An arginine in a loop of the target, a nucleotide modification associated domain-containing protein, lies against both of this minibinder's interface helices and the turn between them. Other arginines are spread across the site, among polar side chains and a few hydrophobic ones.

Target: MKNLLIKYISRGDNHVDPNFTFLTYGDSGSRASQISNTVEPGSYVFFHTSFDRKAYITAYFYVEKILNKNDNSAEIRTLNTDSKVDDVIILGSRERSKILTSPLPFDRTLAGQLTSLKIAEDRFKGNLTELQVISNSTRSHRRLSNTDTDFLLKQCLNRG

Starting binder, 93 residues: MSTKEKVEKYFEKISNLMFEIQDENKFHSLIAKYQDPIDKLAEKLKSKKMKDKKILKNLKKLYKHLEKDVKIIKAGGGVSSASSLSDLDLDED

Modelled complex:
Amino acid sequence: MKNLLIKYISRGDNHVDPNFTFLTYGDSGSRASQISNTVEPGSYVFFHTSFDRKAYITAYFYVEKILNKNDNSAEIRTLNTDSKVDDVIILGSRERSKILTSPLPFDRTLAGQLTSLKIAEDRFKGNLTELQVISNSTRSHRRLSNTDTDFLLKQCLNRG
Amino acid sequence: MSTKEKVEKYFEKISNLMFEIQDENKFHSLIAKYQDPIDKLAEKLKSKKMKDKKILKNLKKLYKHLEKDVKIIKAGGGVSSASSLSDLDLDED
Repeated sequence: MKNLLIKYISRGDNHVDPNFTFLTYGDSGSRASQISNTVEPGSYVFFHTSFDRKAYITAYFYVEKILNKNDNSAEIRTLNTDSKVDDVIILGSRERSKILTSPLPFDRTLAGQLTSLKIAEDRFKGNLTELQVISNSTRSHRRLSNTDTDFLLKQCLNRG
Repeated sequence: MSTKEKVEKYFEKISNLMFEIQDENKFHSLIAKYQDPIDKLAEKLKSKKMKDKKILKNLKKLYKHLEKDVKIIKAGGGVSSASSLSDLDLDED
């Protein structure tokens, strides 16, 4: 499995990561190790965040290159994005990445269709909101099966 | 290090340990066994329905079970059944 689902928090202009203009995403520590253990050139990385109390898939990168602080410091220093401080940086292809102008709702239905996530249906029947269930299930990066990746790519076709 | 900080580190340790497994079927089996208990503990942390010390106890138990499964997988074996997790104490405070 080489594809990831990554939760991010939009923090406004003070720290922009992922950067959807330059197609960069950076991570450090244990999250960087998860990228290094999973992602390679040709991987898909899907990004999700929440707004208005709902979760959305907002973009995906087709991974063109991965930079490591230890091996690629000169190239990292040329980046004009906030990710340059991180241990590992993903660079997305301009041609094959997609920023969704119509974000894909990451709701109970989608969560159930992404079977590699193993989000138990009965967790939505408790006293937590839909967003709380999804957010808690995606605290760490999540590997996506090839089947789930293909499904997400199809769902994103008409959204950006 | 505070108990809450230890809790967050154990969530990270568990996730990273699962990510050491590259075999798709074995990784899928780990997710099938471990992800629901992890998610339930994360919910209890956020909702504050369980004390941080108790969450930490449960995470340490999960980590020990996971270490055992990962060691067996690396030796060519499979993931044990979810019934091995019967020692978790998920009662709320």

All structures and effects here come from a prediction model rather than measurement, and real binding may differ.

## Mutant 1: F19I

The model suggests that F19I lowers affinity relative to the starting design. On binder helix 1, F19 nestles among target L4, Q34, H141 and R143, and its backbone hydrogen-bonds to R143. With isoleucine the binder has no reliable placement, so hydrophobicity alone seems insufficient here.

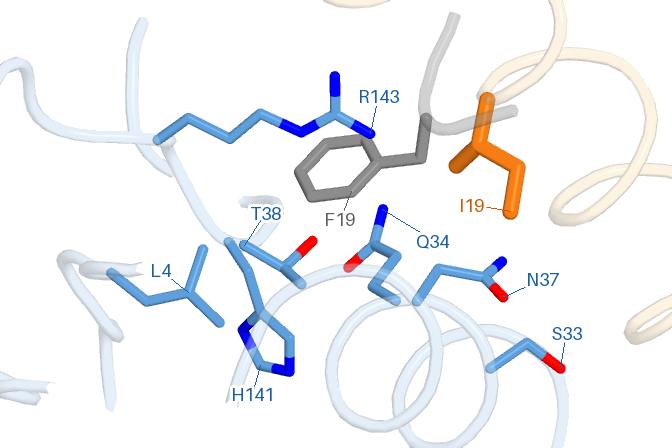
F19I, with the old side chain gray, the new one orange, and target residues including L4, Q34, H141 and R143 blue. Here and below, any dashes link polar atoms that lie close in one sampled model; the text goes by what most predictions agree on, which may be fewer bonds.

## Mutant 2: M18E

The M18E complex is predicted to be less tight than the current lead's. M18, on helix 1, only grazes target R143, yet glutamate leaves the docking uncertain. The contacts don't explain why.

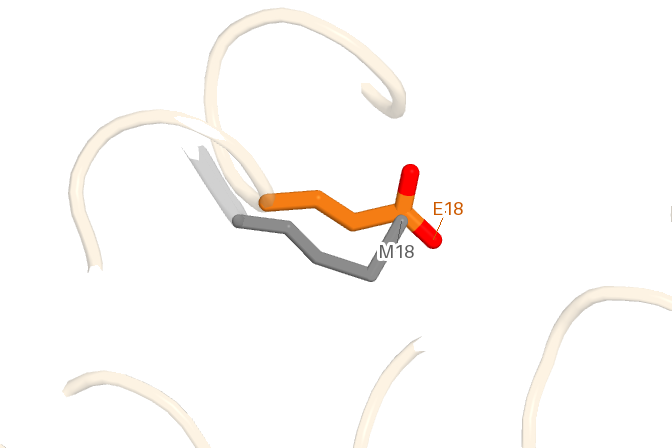
M18E, with no target residue near enough to draw.

## Mutant 3: E43R

My read on the E43R prediction is a probable loss of affinity. On helix 2, E43 forms a salt bridge with target R123 and rests against L128 and N136. The mutant finds no dependable pose, plausibly because two positive charges now face each other.

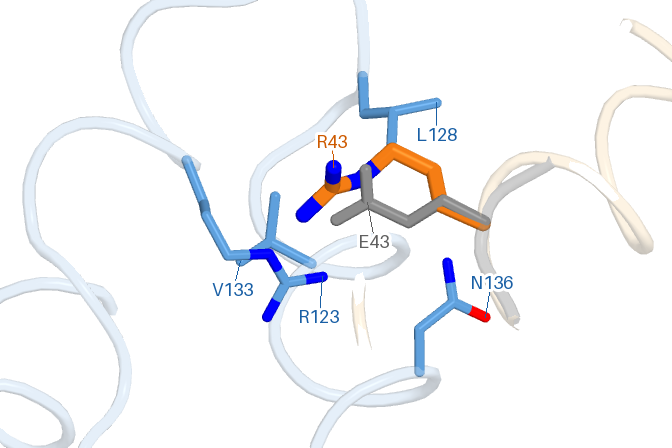
E43R overlaid on the earlier pose, beside target R123, L128, V133 and N136.

## Mutant 4: F19D

In the model, F19D leaves affinity lower than before. Aspartate puts a short, charged group where the ring meets target L4 and H141, and no clear binding mode emerges. Any attraction to target R143 apparently fails to replace that packing.

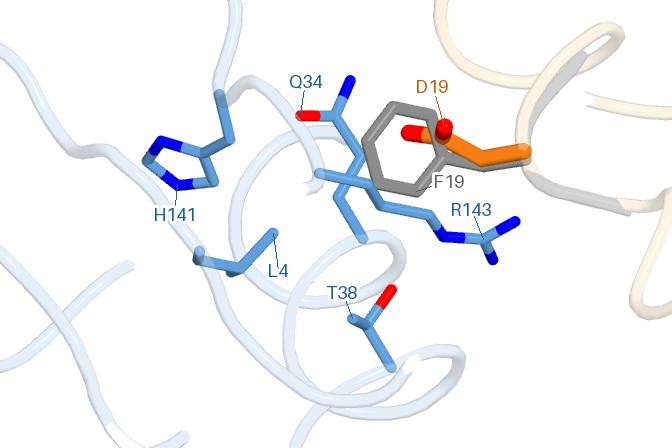
F19D overlaid on the earlier pose, among target L4, Q34, H141 and R143.

## Mutant 5: I21D

The I21D mutant is expected to bind less tightly than the current lead. I21, in the binder's connecting loop, hydrogen-bonds to target R143 through its backbone. Aspartate could do that too, yet the pose becomes doubtful; perhaps it changes the loop's preferred shape.

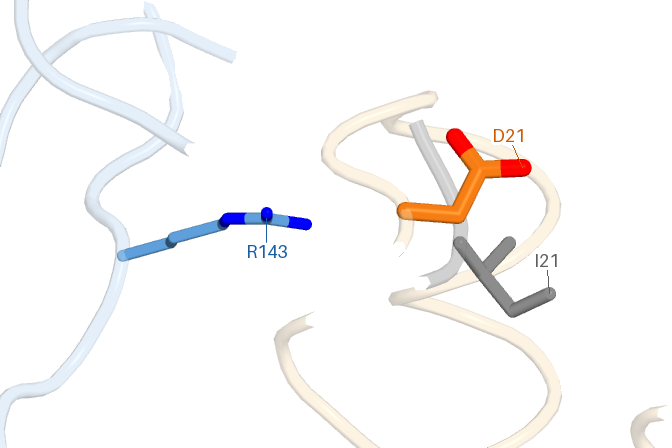
I21D superimposed on the earlier pose, beside target R143.

## Mutant 6: K46F

I read the K46F prediction as a large gain in affinity. The helix 2 lysine hardly reaches target N136, whereas phenylalanine lies against target L128 and Q132, probably burying nonpolar surface. Binder A42 also settles against target N136, while binder H28 loses its hydrogen bond to target K118. This mutant becomes the current lead.

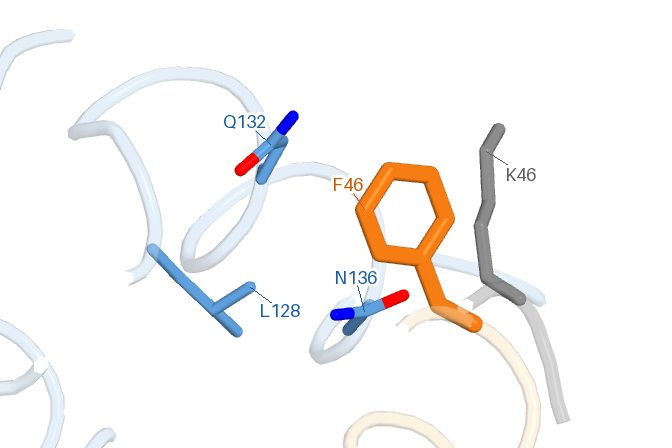
K46F beside target L128, Q132 and N136.

## Mutant 7: E43Y

The model puts affinity far lower with E43Y. Tyrosine cannot keep glutamate's salt bridge to target R123, and the binder no longer docks convincingly. Together with E43R, this suggests the negative charge matters.

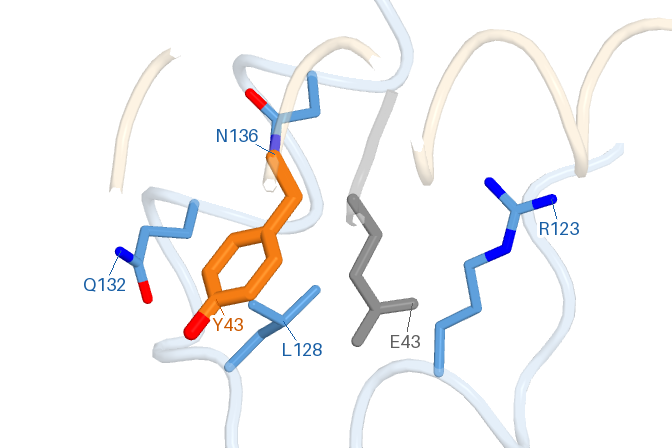
E43Y beside target R123, L128, Q132 and N136.

## Mutant 8: F27Q

The computed F27Q complex is much weaker than the current lead's. F27, early in helix 2, leans on target M1 and R143; with glutamine the placement is unresolved. A flexible amide likely offers those long side chains a poorer surface than a ring does.

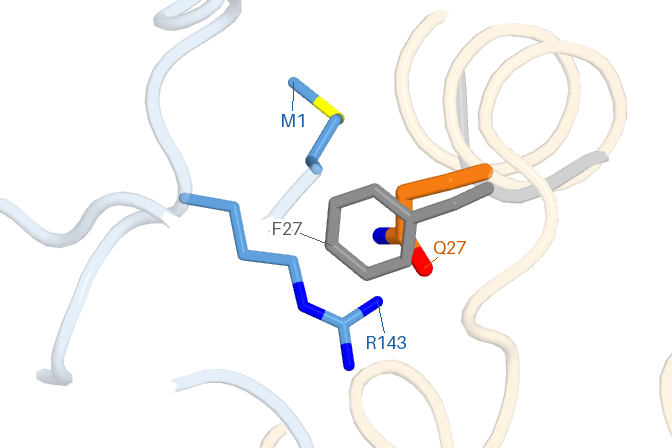
F27Q overlaid on the earlier pose, beside target M1 and R143.

## Mutant 9: F19S

For F19S, I take the prediction to mean a large loss of affinity. No trustworthy pose remains, and serine is presumably too small to fill the ring's space among target L4, Q34, H141 and R143.

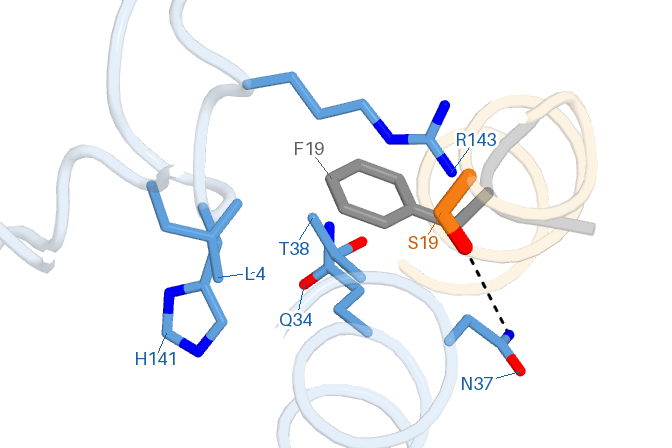
F19S among target residues including L4, Q34, H141 and R143.

## Mutant 10: I38Y

The model suggests that I38Y raises affinity. On helix 2, I38 makes no consistent target contact, and tyrosine only brushes target R139 and S140, so the benefit may be indirect. Binder F11 now packs against target R139, and binder N16 hydrogen-bonds to the backbone of target S30. Meanwhile, binder D39 loses its hydrogen bond to target S137, and binder A42 eases off target N136. I38Y joins K46F in the current lead.

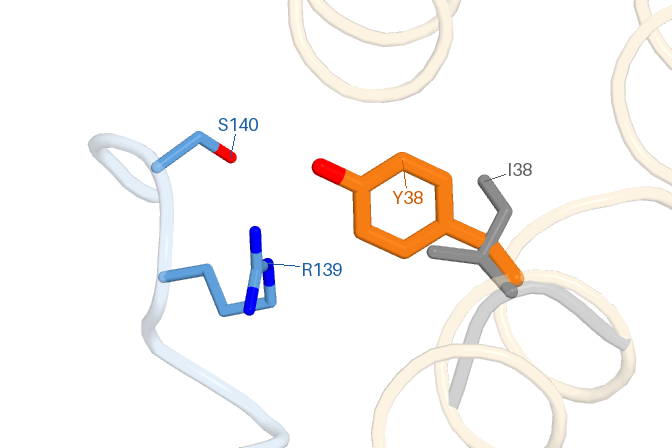
I38Y beside target R139 and S140.

## Mutant 11: F19Q

The F19Q mutant is predicted to bind far less tightly than the current lead. Glutamine has more reach than serine, but its pose is also uncertain. What seems missing is the broad, flat face against target L4, Q34, H141 and R143.

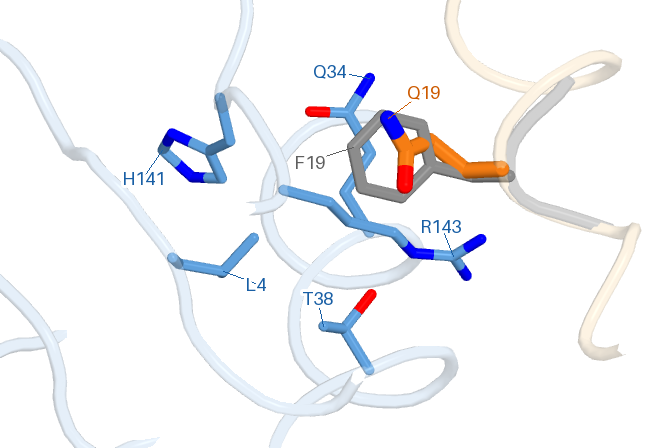
F19Q superimposed on the earlier pose, among target L4, Q34, H141 and R143.

## Mutant 12: F19S

My read on F19S, now modelled alongside Y38, is again a large drop in affinity. The binder has no settled position, so the added contacts at target R139 and S30 apparently cannot make up for the ring.

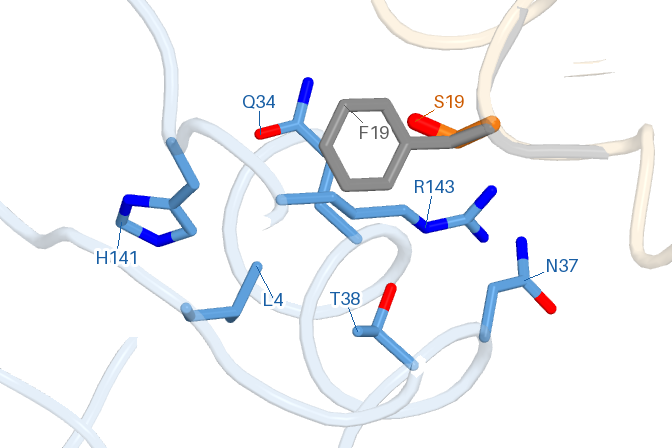
F19S overlaid on the earlier pose, near target L4, Q34, H141 and R143.

## Mutant 13: A42L

According to the model, A42L leaves affinity much lower. This helix 2 alanine makes only glancing contact with target N136 and R139, which might look like room to grow. Leucine gives no credible docking, however, suggesting that the gap is too narrow.

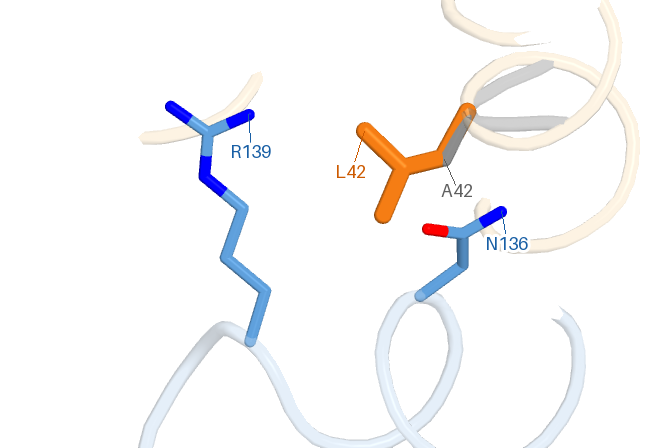
A42L beside target N136 and R139.

## Mutant 14: D39Y

The D39Y complex is expected to be far looser than the current lead's. On helix 2, D39 sits against target R123 and S137 and forms a salt bridge with the arginine. Tyrosine keeps that packing, reaches target N136 and hydrogen-bonds to the S137 backbone, but forfeits the bridge. Among other shifts, binder Q35 leaves target R142 for the backbones of L117 and K118. The new contacts seemingly cannot repay the lost charge pair.

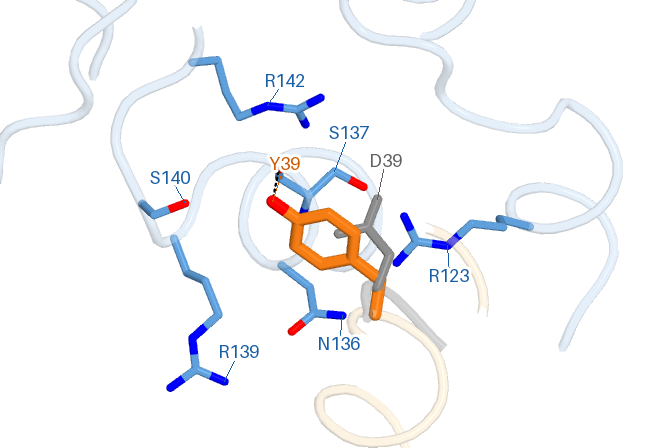
D39Y among target residues including R123, N136 and S137.

## Mutant 15: D39S

I read the computed result for D39S as a large affinity loss. Serine gives up the bridge to target R123 and scarcely meets N136 and S137. Binder D36 pairs with R123 instead, but binder F46 slips off target L128 and binder N16 loses its bond to the target S30 backbone. Since both larger and smaller neutral residues fare badly, charge at position 39 probably matters.

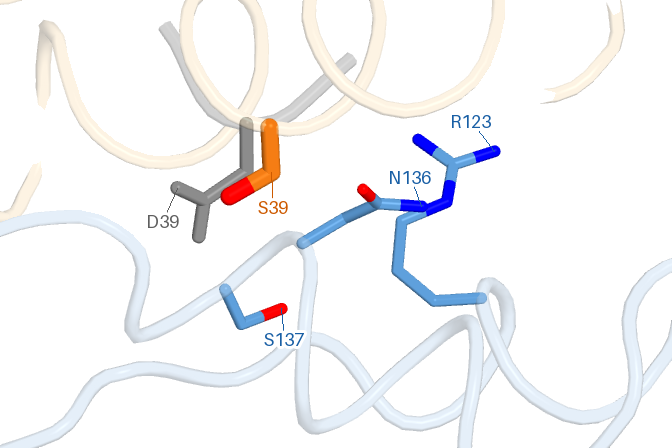
D39S beside target R123, N136 and S137.

## Mutant 16: F27Y

The model indicates higher affinity with F27Y. Tyrosine preserves the ring's packing against target M1 and R143, and neighbouring binder H28 now touches M1 too. That may account for the gain, as the hydroxyl shows no hydrogen bond to the target. F27Y is carried into the current lead.

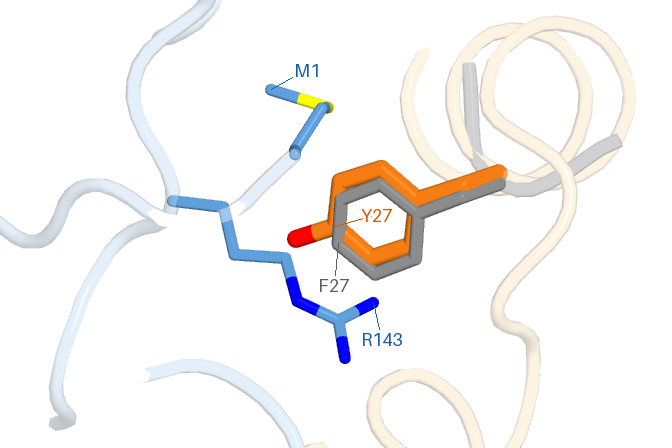
F27Y beside target M1 and R143.

## Mutant 17: A42W

The A42W mutant is predicted to bind much less tightly than the current lead. Where alanine only skims target R139, tryptophan presses against it. Binder F46 also meets R139, and binder Y38 hydrogen-bonds to target S140. But R139 loses its salt bridge with binder E8 and its packing with binder F11, so the bulk probably pries it away from helix 1.

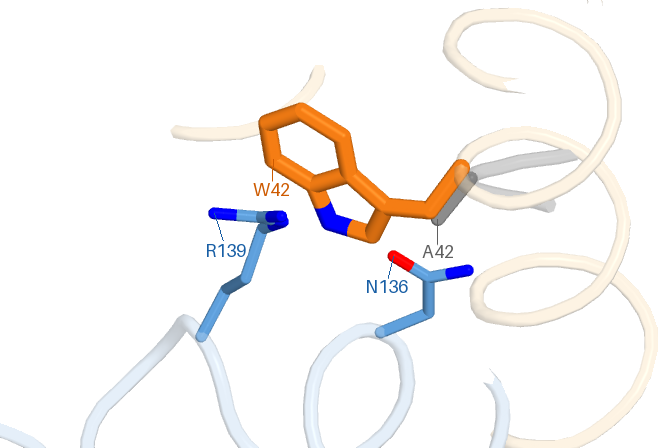
A42W beside target N136 and R139.

## What the target wants

The best design combines K46F, I38Y and F27Y. It has a confidently modelled interface and is predicted to bind far better than the start.

Final binder: MSTKEKVEKYFEKISNLMFEIQDENKYHSLIAKYQDPYDKLAEKLFSKKMKDKKILKNLKKLYKHLEKDVKIIKAGGGVSSASSLSDLDLDED

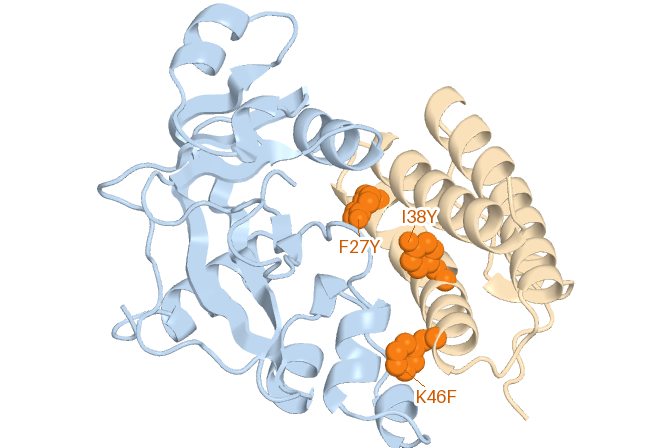
The final complex, with the target pale blue, the binder pale orange, and side chains changed from the start as orange spheres.

The predictions favor aromatic rings at both ends of the interface. At one end, binder F19 fits among target L4, Q34, H141 and R143, while binder position 27, preferably tyrosine, covers target M1 and R143. At the other, binder F46 lies on target L128, Q132 and N136. Between them, the model prefers acidic binder residues at 39 and 43 facing target R123, tyrosine at 38, and a small alanine at 42, which appears to leave target R139 free to meet binder E8 and F11.

The predictions argue against non-aromatic replacements at binder 19 or 27, losing either acid at 39 or 43, and bulk at 42. Nor do they reward negative charge everywhere on this arginine-rich surface: acids at binder 18, 19 and 21 all lower the expected affinity, even with target R143 nearby.